Stepwise mutation of a minibinder against a HicB family antitoxin

The target is a bacterial type II toxin-antitoxin system HicB family antitoxin, or possibly one domain of it.

Target sequence: MKTIKITIEFWKEGDLVLARCPELDMVGQGDSLEQAKRNLLEVVEIQFEEMKELGTLEEFLLEAGYTSKDEIMESEKEIIGFDKSFVCLENVA

Starting binder sequence: NKETIIMMIGIVTELMRIFYKVKKEAIEEIRKEAEDGEDPEEAEELRKAIREEYQEFIEILHELLQELFKMLERLNQ

The predicted pose of the binder on its target:
Amino acid sequence: MKTIKITIEFWKEGDLVLARCPELDMVGQGDSLEQAKRNLLEVVEIQFEEMKELGTLEEFLLEAGYTSKDEIMESEKEIIGFDKSFVCLENVA
Amino acid sequence: NKETIIMMIGIVTELMRIFYKVKKEAIEEIRKEAEDGEDPEEAEELRKAIREEYQEFIEILHELLQELFKMLERLNQ
């Protein structure tokens, strides 16, 4: 069974959490981080099953930048980190 | 109107989940009845019809979800 590695980005809009998979351009939403992630993963599974039934799944994944390494498909662009930094506005001028 | 778009994203994703579950349950129920030896060719035709109708609905929901997300991105600029 093939497994695919995806990135999930989270952010908040008010009391709601959004989850996005940038490699696949898919999105989910929930009242918590866990719910948003679960909903996104369900959307991904639903879309993958439809594409498999249509015979278009592998073409879609190739266009999204995925390649096979044994049993795990990974995007050619791998995110290696995130950072938040502070810049003082009074020193920029 | 960001809150409205986010709520609609949630509604569309919930509808996708519901239709997927209903499709899976209907197909499995038909498969179990065919195991009791009635008419396997009719059962396969019915399963195919269910999958085709489901495919039409889910494609519409997917396109709507894509459009809602694009609208949200524009509002966040």

All structures and changes in binding described here are computed predictions, not laboratory measurements.

The first step introduces p.His62Phe into the binder's second helix. The starting design has no reliable placement on the target, so His62 has no assignable partners. The predicted effect is strongly positive, and this design becomes the reference, the best so far and the basis for further mutation. Phe62 rests against target Met26, Val43 and Gln47, where a nonpolar ring probably buries a largely hydrophobic patch better than histidine can.

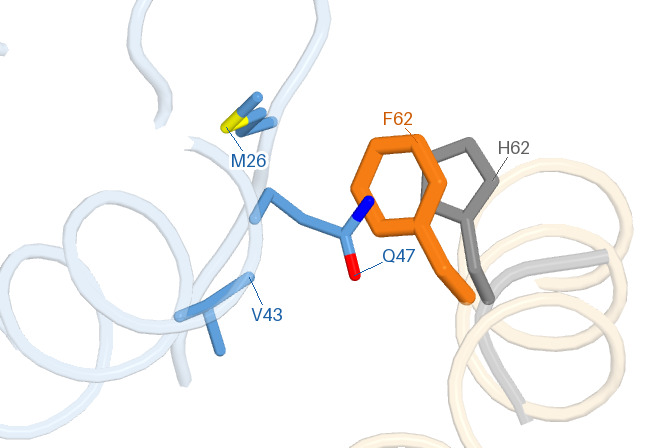
Binder p.His62Phe beside target Met26, Val43 and Gln47, with the old side chain in gray, the new one in orange and target residues in blue. Dashes in these pictures mark polar contacts in a single prediction; the description keeps to bonds found in a majority of the models.

In p.Arg17Gln + p.Phe69Val, the first-helix Arg17 starts with a hydrogen bond to target Asn39 and a salt bridge to Glu42, while Phe69 lies against target Trp11, Arg20 and Val27. The pair is computed to be highly unfavorable and is dropped. Gln17 hydrogen-bonds to both partners but carries no charge, and Val69 reaches only Val27. Either loss could be responsible.

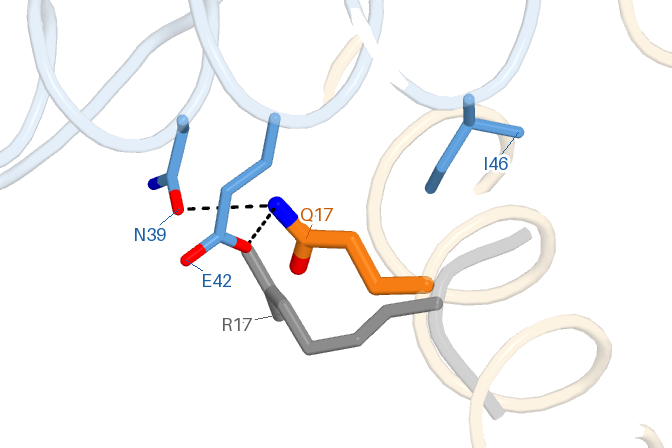
Binder p.Arg17Gln with target Asn39, Glu42 and Ile46.

The next step, p.Arg17Pro + p.Glu73Arg, replaces the same arginine and a glutamate that grazes target Arg20. It is expected to hurt severely and is rejected. No dependable complex emerges. Proline may distort the first helix, and Arg73 may repel the target's arginine.

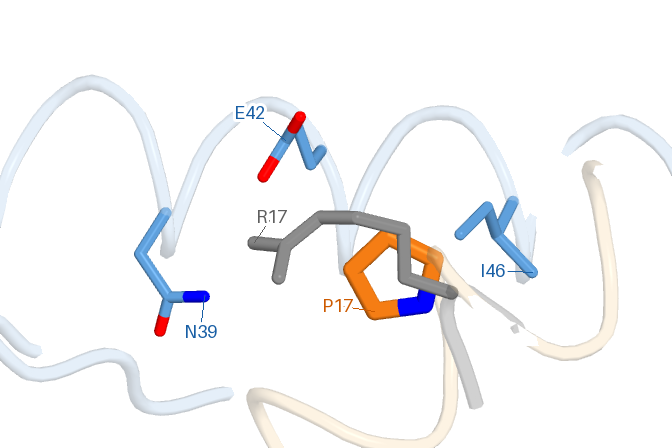
Binder p.Arg17Pro with target Asn39, Glu42 and Ile46.

With p.Lys23Arg + p.Phe62Leu, the binder exchanges a lysine that forms salt bridges with target Glu50 and Glu53, along with the ring on the Met26 patch. The predicted effect is strongly negative, so the reference stands. The placement again becomes uncertain. Since position 23 keeps its charge, leucine is the likelier cause, though it is not tested alone.

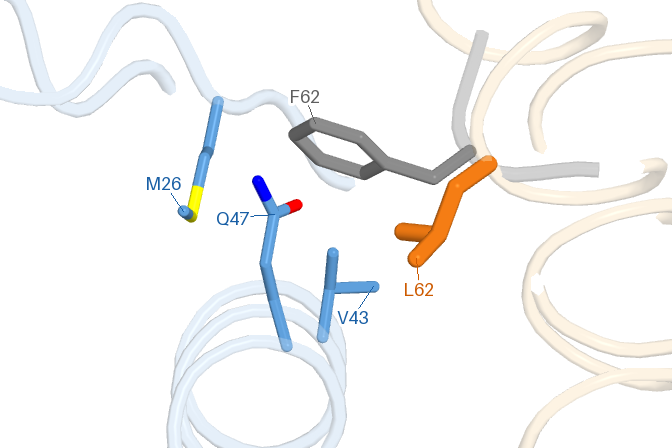
Binder p.Phe62Leu with target Met26, Val43 and Gln47.

The single mutation p.Met16Ile alters a residue in faint contact with target Val43, Ile46 and Gln47. It is computed to be neutral and is not retained. Ile16 sits more firmly on target Ile46, but binder Leu65 leaves Val43, so the two shifts may cancel.

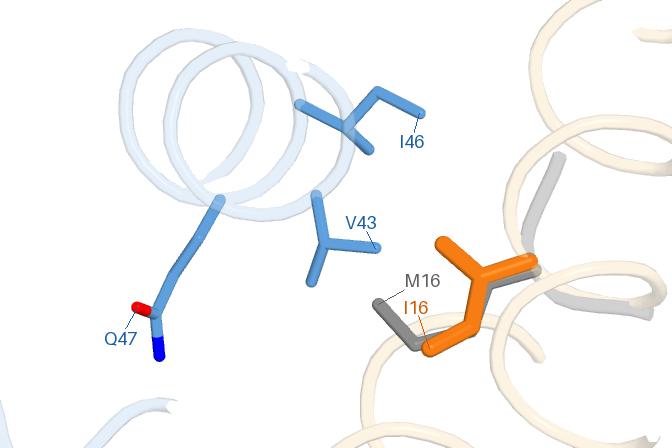
Binder p.Met16Ile with target Val43, Ile46 and Gln47.

Before p.Ile6Lys + p.Leu65Phe, Ile6 touches target Glu13, Leu16 and Leu18 and has a backbone hydrogen bond to Gln29, while Leu65 meets target Val27 and Val43. The combination is computed to be very unfavorable and is discarded. With no reliable complex to inspect, crowding by Phe65 and lost hydrophobic contact at position 6 are both conjectures.

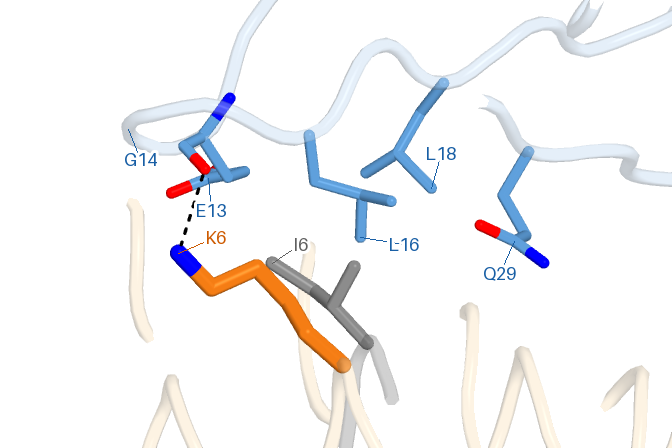
Binder p.Ile6Lys with target Glu13, Gly14, Leu16, Leu18 and Gln29.

The step p.Lys2Met + p.Phe69Gln removes a salt bridge to target Glu13 and the ring beside target Trp11, Arg20 and Val27. It is expected neither to help nor to hurt, and the reference is unchanged. Met2 still touches Glu13. Gln69 keeps Val27 and hydrogen-bonds to target Arg20 and the Asp25 backbone, suggesting that polar bonds can compensate for the ring.

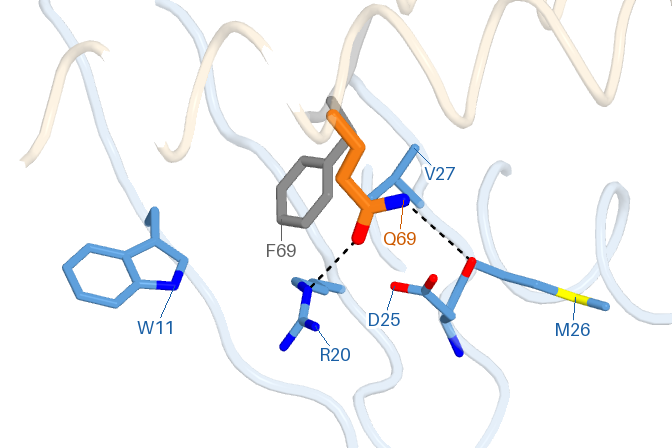
Binder p.Phe69Gln with target Trp11, Arg20, Asp25, Met26 and Val27.

Next, p.Arg17Lys + p.Tyr20Arg changes the arginine at target Asn39 and Glu42 and a tyrosine lying against target Ile46 and Glu49. The predicted effect is positive, and both mutations enter the reference. Lys17 retains the Asn39 hydrogen bond and touches Glu42 without a salt bridge. Binder Arg20 stays on Ile46 and pairs with target Glu42, Glu45 and Glu49. Matching this acidic helix face plausibly outweighs the salt bridges that binder Lys23 also loses, although neither mutation is isolated.

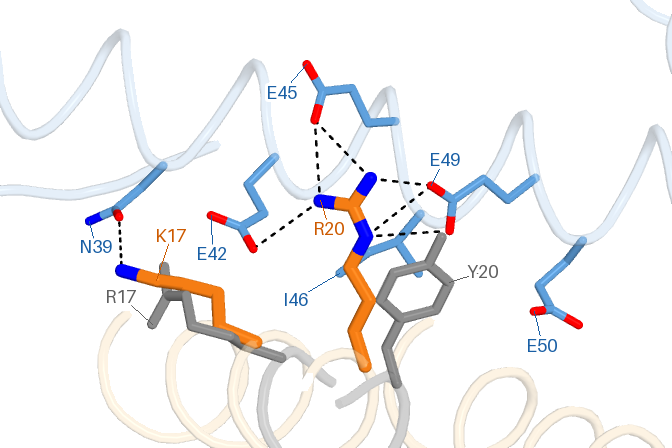
Binder p.Arg17Lys + p.Tyr20Arg with target Asn39, Glu42, Glu45, Ile46, Glu49 and Glu50.

In p.Leu65Met + p.Asn76Tyr, the outgoing leucine contacts target Val27 and Val43, and the asparagine hydrogen-bonds to target Glu13. No appreciable effect is predicted, and neither is kept. Met65 reaches the same valines, while Tyr76 bonds to target Trp11 and Glu13. Small losses elsewhere may offset that addition.

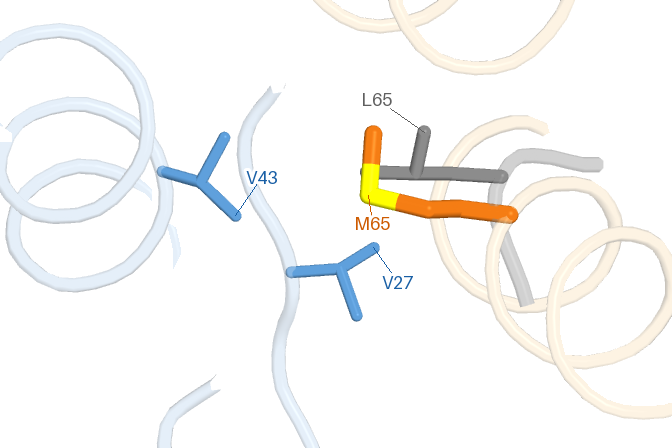
Binder p.Leu65Met with target Val27 and Val43.

The step p.Lys2Phe + p.Ile6Ala replaces the lysine paired with target Glu13 and the isoleucine covering target Glu13, Leu16 and Leu18. It is expected to hurt and is set aside. Phe2 touches Glu13 and Leu18, but Ala6 only skims Leu16, Leu18 and Gln29. Alanine is probably too short to cover these target strands.

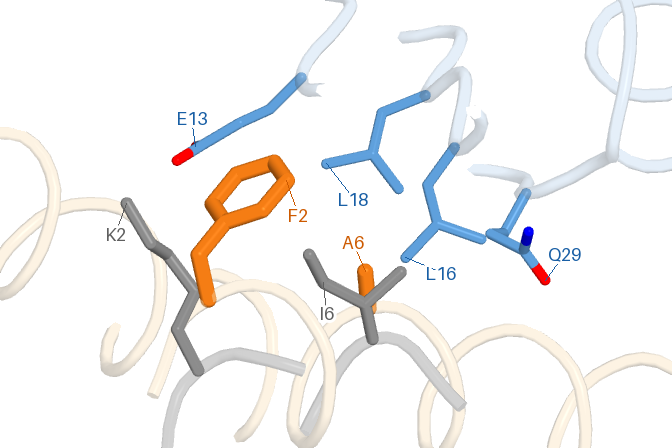
Binder p.Lys2Phe + p.Ile6Ala with target Glu13, Leu16, Leu18 and Gln29.

For p.Thr13Val + p.Phe69Tyr, the starting contacts are Thr13 with target Asn39, and Phe69 with target Trp11, Arg20 and Val27. The pair is computed to be favorable and is carried forward. Val13 adds target Val43, while Tyr69 keeps the ring's partners, gains Leu18 and hydrogen-bonds to target Arg20. Each seems to suit its surroundings, with a methyl group near a valine and a hydroxyl near an arginine, and their contributions cannot be separated.

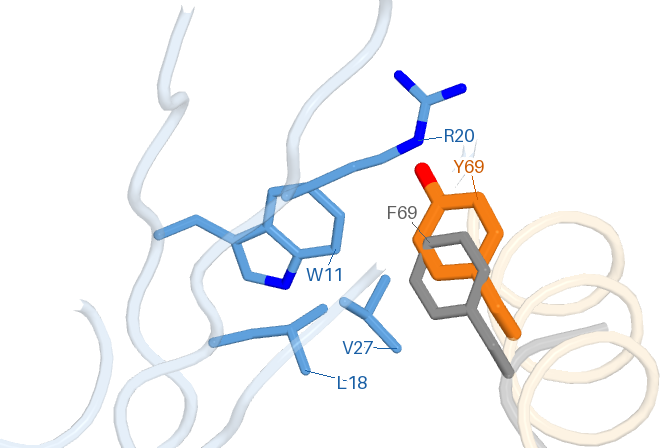
Binder p.Phe69Tyr with target Trp11, Leu18, Arg20 and Val27.

The step p.Ile9Val + p.Phe62Leu + p.Gln66Met involves an isoleucine on target Leu18, the ring on target Met26, Val43 and Gln47, and a glutamine just reaching target Asp25. Its predicted effect is negative, and the reference remains. Val9 shifts to target Gln29, Leu62 retains only Gln47, and Met66 stays marginal. Reduced hydrophobic coverage is a plausible cause.

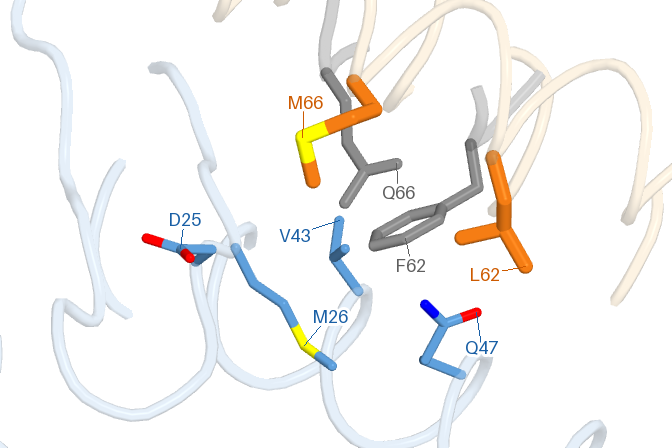
Binder p.Phe62Leu + p.Gln66Met with target Asp25, Met26, Val43 and Gln47.

On its own, p.Phe62Ile removes that same ring from target Met26, Val43 and Gln47. The mutation is computed to be about neutral and is not adopted. Ile62 touches target Gln47 and Glu50 instead. An aromatic ring thus appears dispensable in this background, and the contacts do not explain why isoleucine is tolerated when the leucine combinations are not.

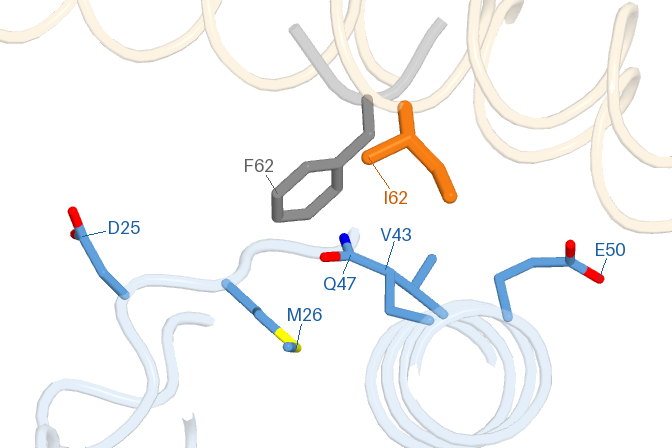
Binder p.Phe62Ile with target Asp25, Met26, Val43, Gln47 and Glu50.

With p.Lys17Asn + p.Leu65Met, the binder exchanges the lysine at target Asn39 and Glu42 and the leucine between target Val27 and Val43. This is expected to hurt, so both are dropped. Asn17 bonds only to Glu42, Met65 keeps only Val43, and binder Arg20 loses its Glu42 salt bridge. Because methionine was tolerated earlier, suspicion falls on the shorter, uncharged residue at 17.

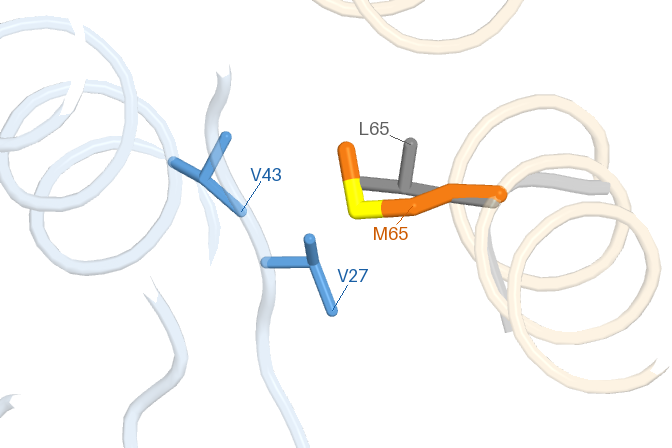
Binder p.Leu65Met with target Val27 and Val43.

In p.Gly10Arg + p.Leu65Gly + p.Leu72His, the original glycine is only just in range of target Gln29, Leu65 meets the target's valines, and Leu72 lies on target Trp11. The set is computed to be unfavorable and is rejected. Arg10 gains a hydrogen bond to Gln29 and a salt bridge to target Asp31, His72 moves to target Leu18, and Gly65 scarcely reaches Val27. A helix loosened by glycine, or the loss of Trp11 contact, may outweigh the polar gains.

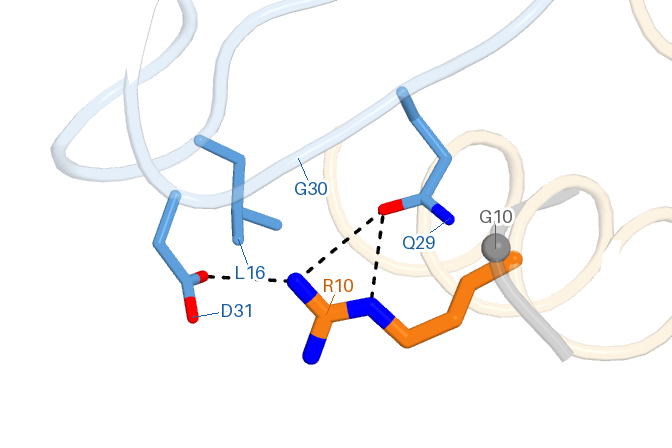
Binder p.Gly10Arg with target Leu16, Gln29, Gly30 and Asp31.

The step p.Lys2Glu + p.Leu65Ala changes the lysine touching target Glu13 and, again, the leucine at target Val27 and Val43. The predicted effect is negligible, and the reference is retained. Glu2 puts a like charge near Glu13, and Ala65 has only slight contact with Val27. Neither original side chain seems essential, perhaps because binder Ile9 now covers Val27 and alanine suits a helix.

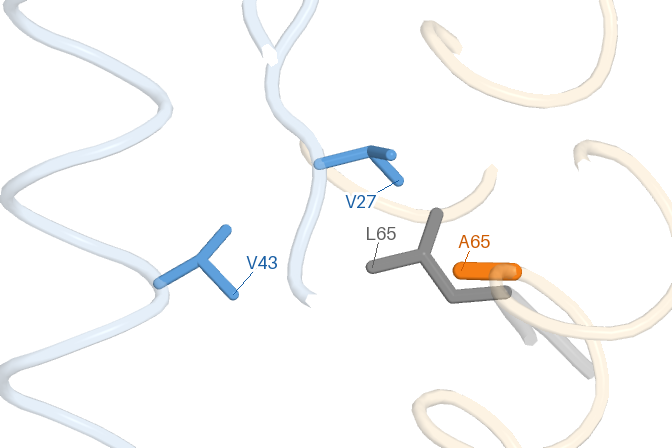
Binder p.Leu65Ala with target Val27 and Val43.

Before p.Glu3Asn + p.Ile6Arg + p.Val13Ile, Glu3 brushes target Glu13 and Leu16, Ile6 contacts those residues and Gln29, and Val13 meets target Asn39 and Val43. The computed effect is neutral, and nothing is carried forward. Asn3 has no stable partner, and Ile13 touches target Gly28, Gln29 and Asn39. Arg6 keeps Leu16 and forms a salt bridge with Glu13, so a long, charged side chain can apparently serve here.

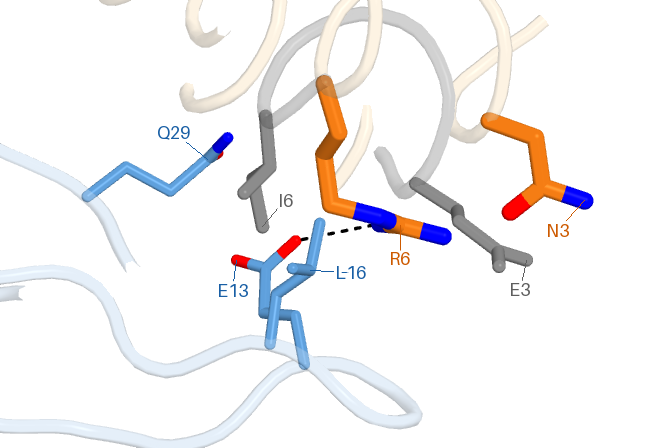
Binder p.Glu3Asn + p.Ile6Arg with target Glu13, Leu16 and Gln29.

The step p.Glu3Tyr + p.Gln55Arg + p.Lys70Arg replaces the glutamate near target Glu13 and Leu16, a glutamine against target Leu54, and a lysine without a steady partner. It is expected to help and becomes the reference. Tyr3 lies on Glu13 and Leu16 and hydrogen-bonds to target Asp15, and binder Gln66 gains a bond to the target's Asp25 backbone. Arg55 keeps Leu54, and Arg70 remains unengaged. The contacts point to tyrosine, but all three mutations also make the binder more positive toward an acidic target.

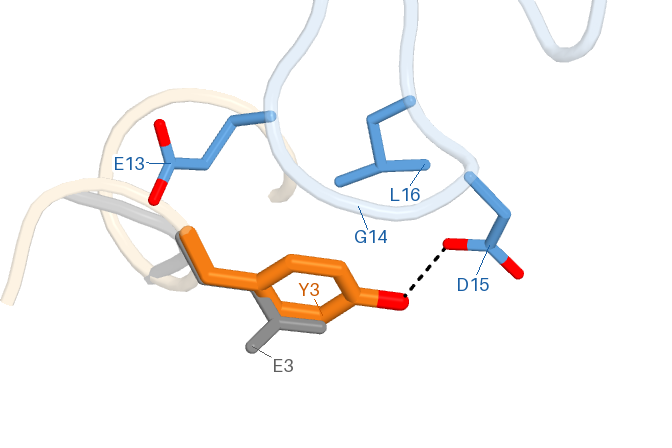
Binder p.Glu3Tyr with target Glu13, Gly14, Asp15 and Leu16.

In p.Tyr3His + p.Met7Leu, the tyrosine at target Glu13, Asp15 and Leu16 is exchanged along with a methionine that grazes Leu16. Predicted binding is essentially unchanged, and the reference stands. His3 keeps only Leu16, which Leu7 now also contacts. Either this compensates, or the Asp15 bond matters little.

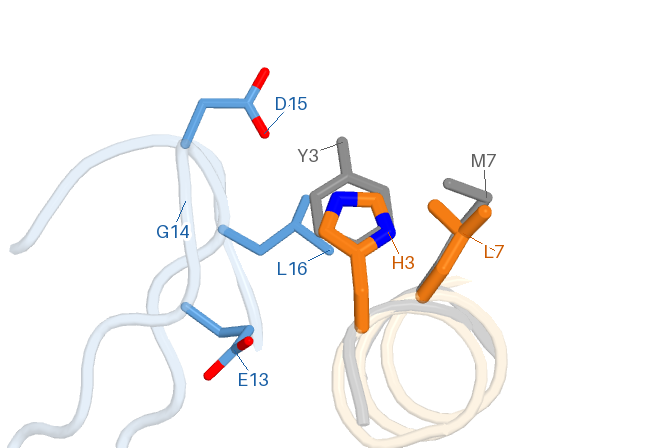
Binder p.Tyr3His + p.Met7Leu with target Glu13, Gly14, Asp15 and Leu16.

The best design overall carries p.Glu3Tyr + p.Thr13Val + p.Arg17Lys + p.Tyr20Arg + p.Gln55Arg + p.His62Phe + p.Phe69Tyr + p.Lys70Arg. It is computed to be far more favorable than the start, with a confidently modelled interface.

Final binder sequence: NKYTIIMMIGIVVELMKIFRKVKKEAIEEIRKEAEDGEDPEEAEELRKAIREEYREFIEILFELLQELYRMLERLNQ

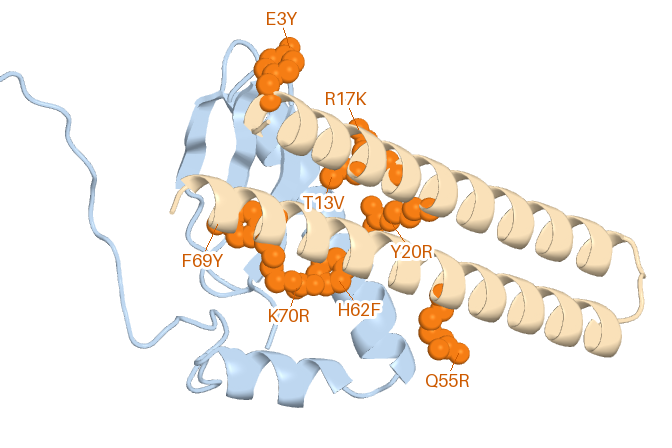
The final complex, with the target in pale blue, the binder in pale orange and side chains that differ from the start as orange spheres.

Taken together, the predictions favor a hydrophobic center bordered by positive charge. Binder position 62 is best served by phenylalanine against target Met26, Val43 and Gln47, with isoleucine tolerated, while nonpolar residues at 13 and 16 cover target Val43 and Ile46. Along the target's acidic helix, the favored arrangement is a long basic residue at binder position 17, by Asn39 and Glu42, and arginine at 20, by Glu42, Glu45 and Glu49. On the target's strands, binder position 69 suits a side chain that both covers Val27 and can hydrogen-bond to Arg20, preferably tyrosine. Binder positions 3 and 6 suit residues large enough to reach target Leu16, whereas positions 2 and 65 are fairly permissive.

The predictions argue against histidine at binder position 62. With less certainty, because these mutations occur only in combinations, they also disfavor uncharged residues at 17, leucine at 62, valine at 69, alanine or lysine at 6, and glycine or phenylalanine at 65.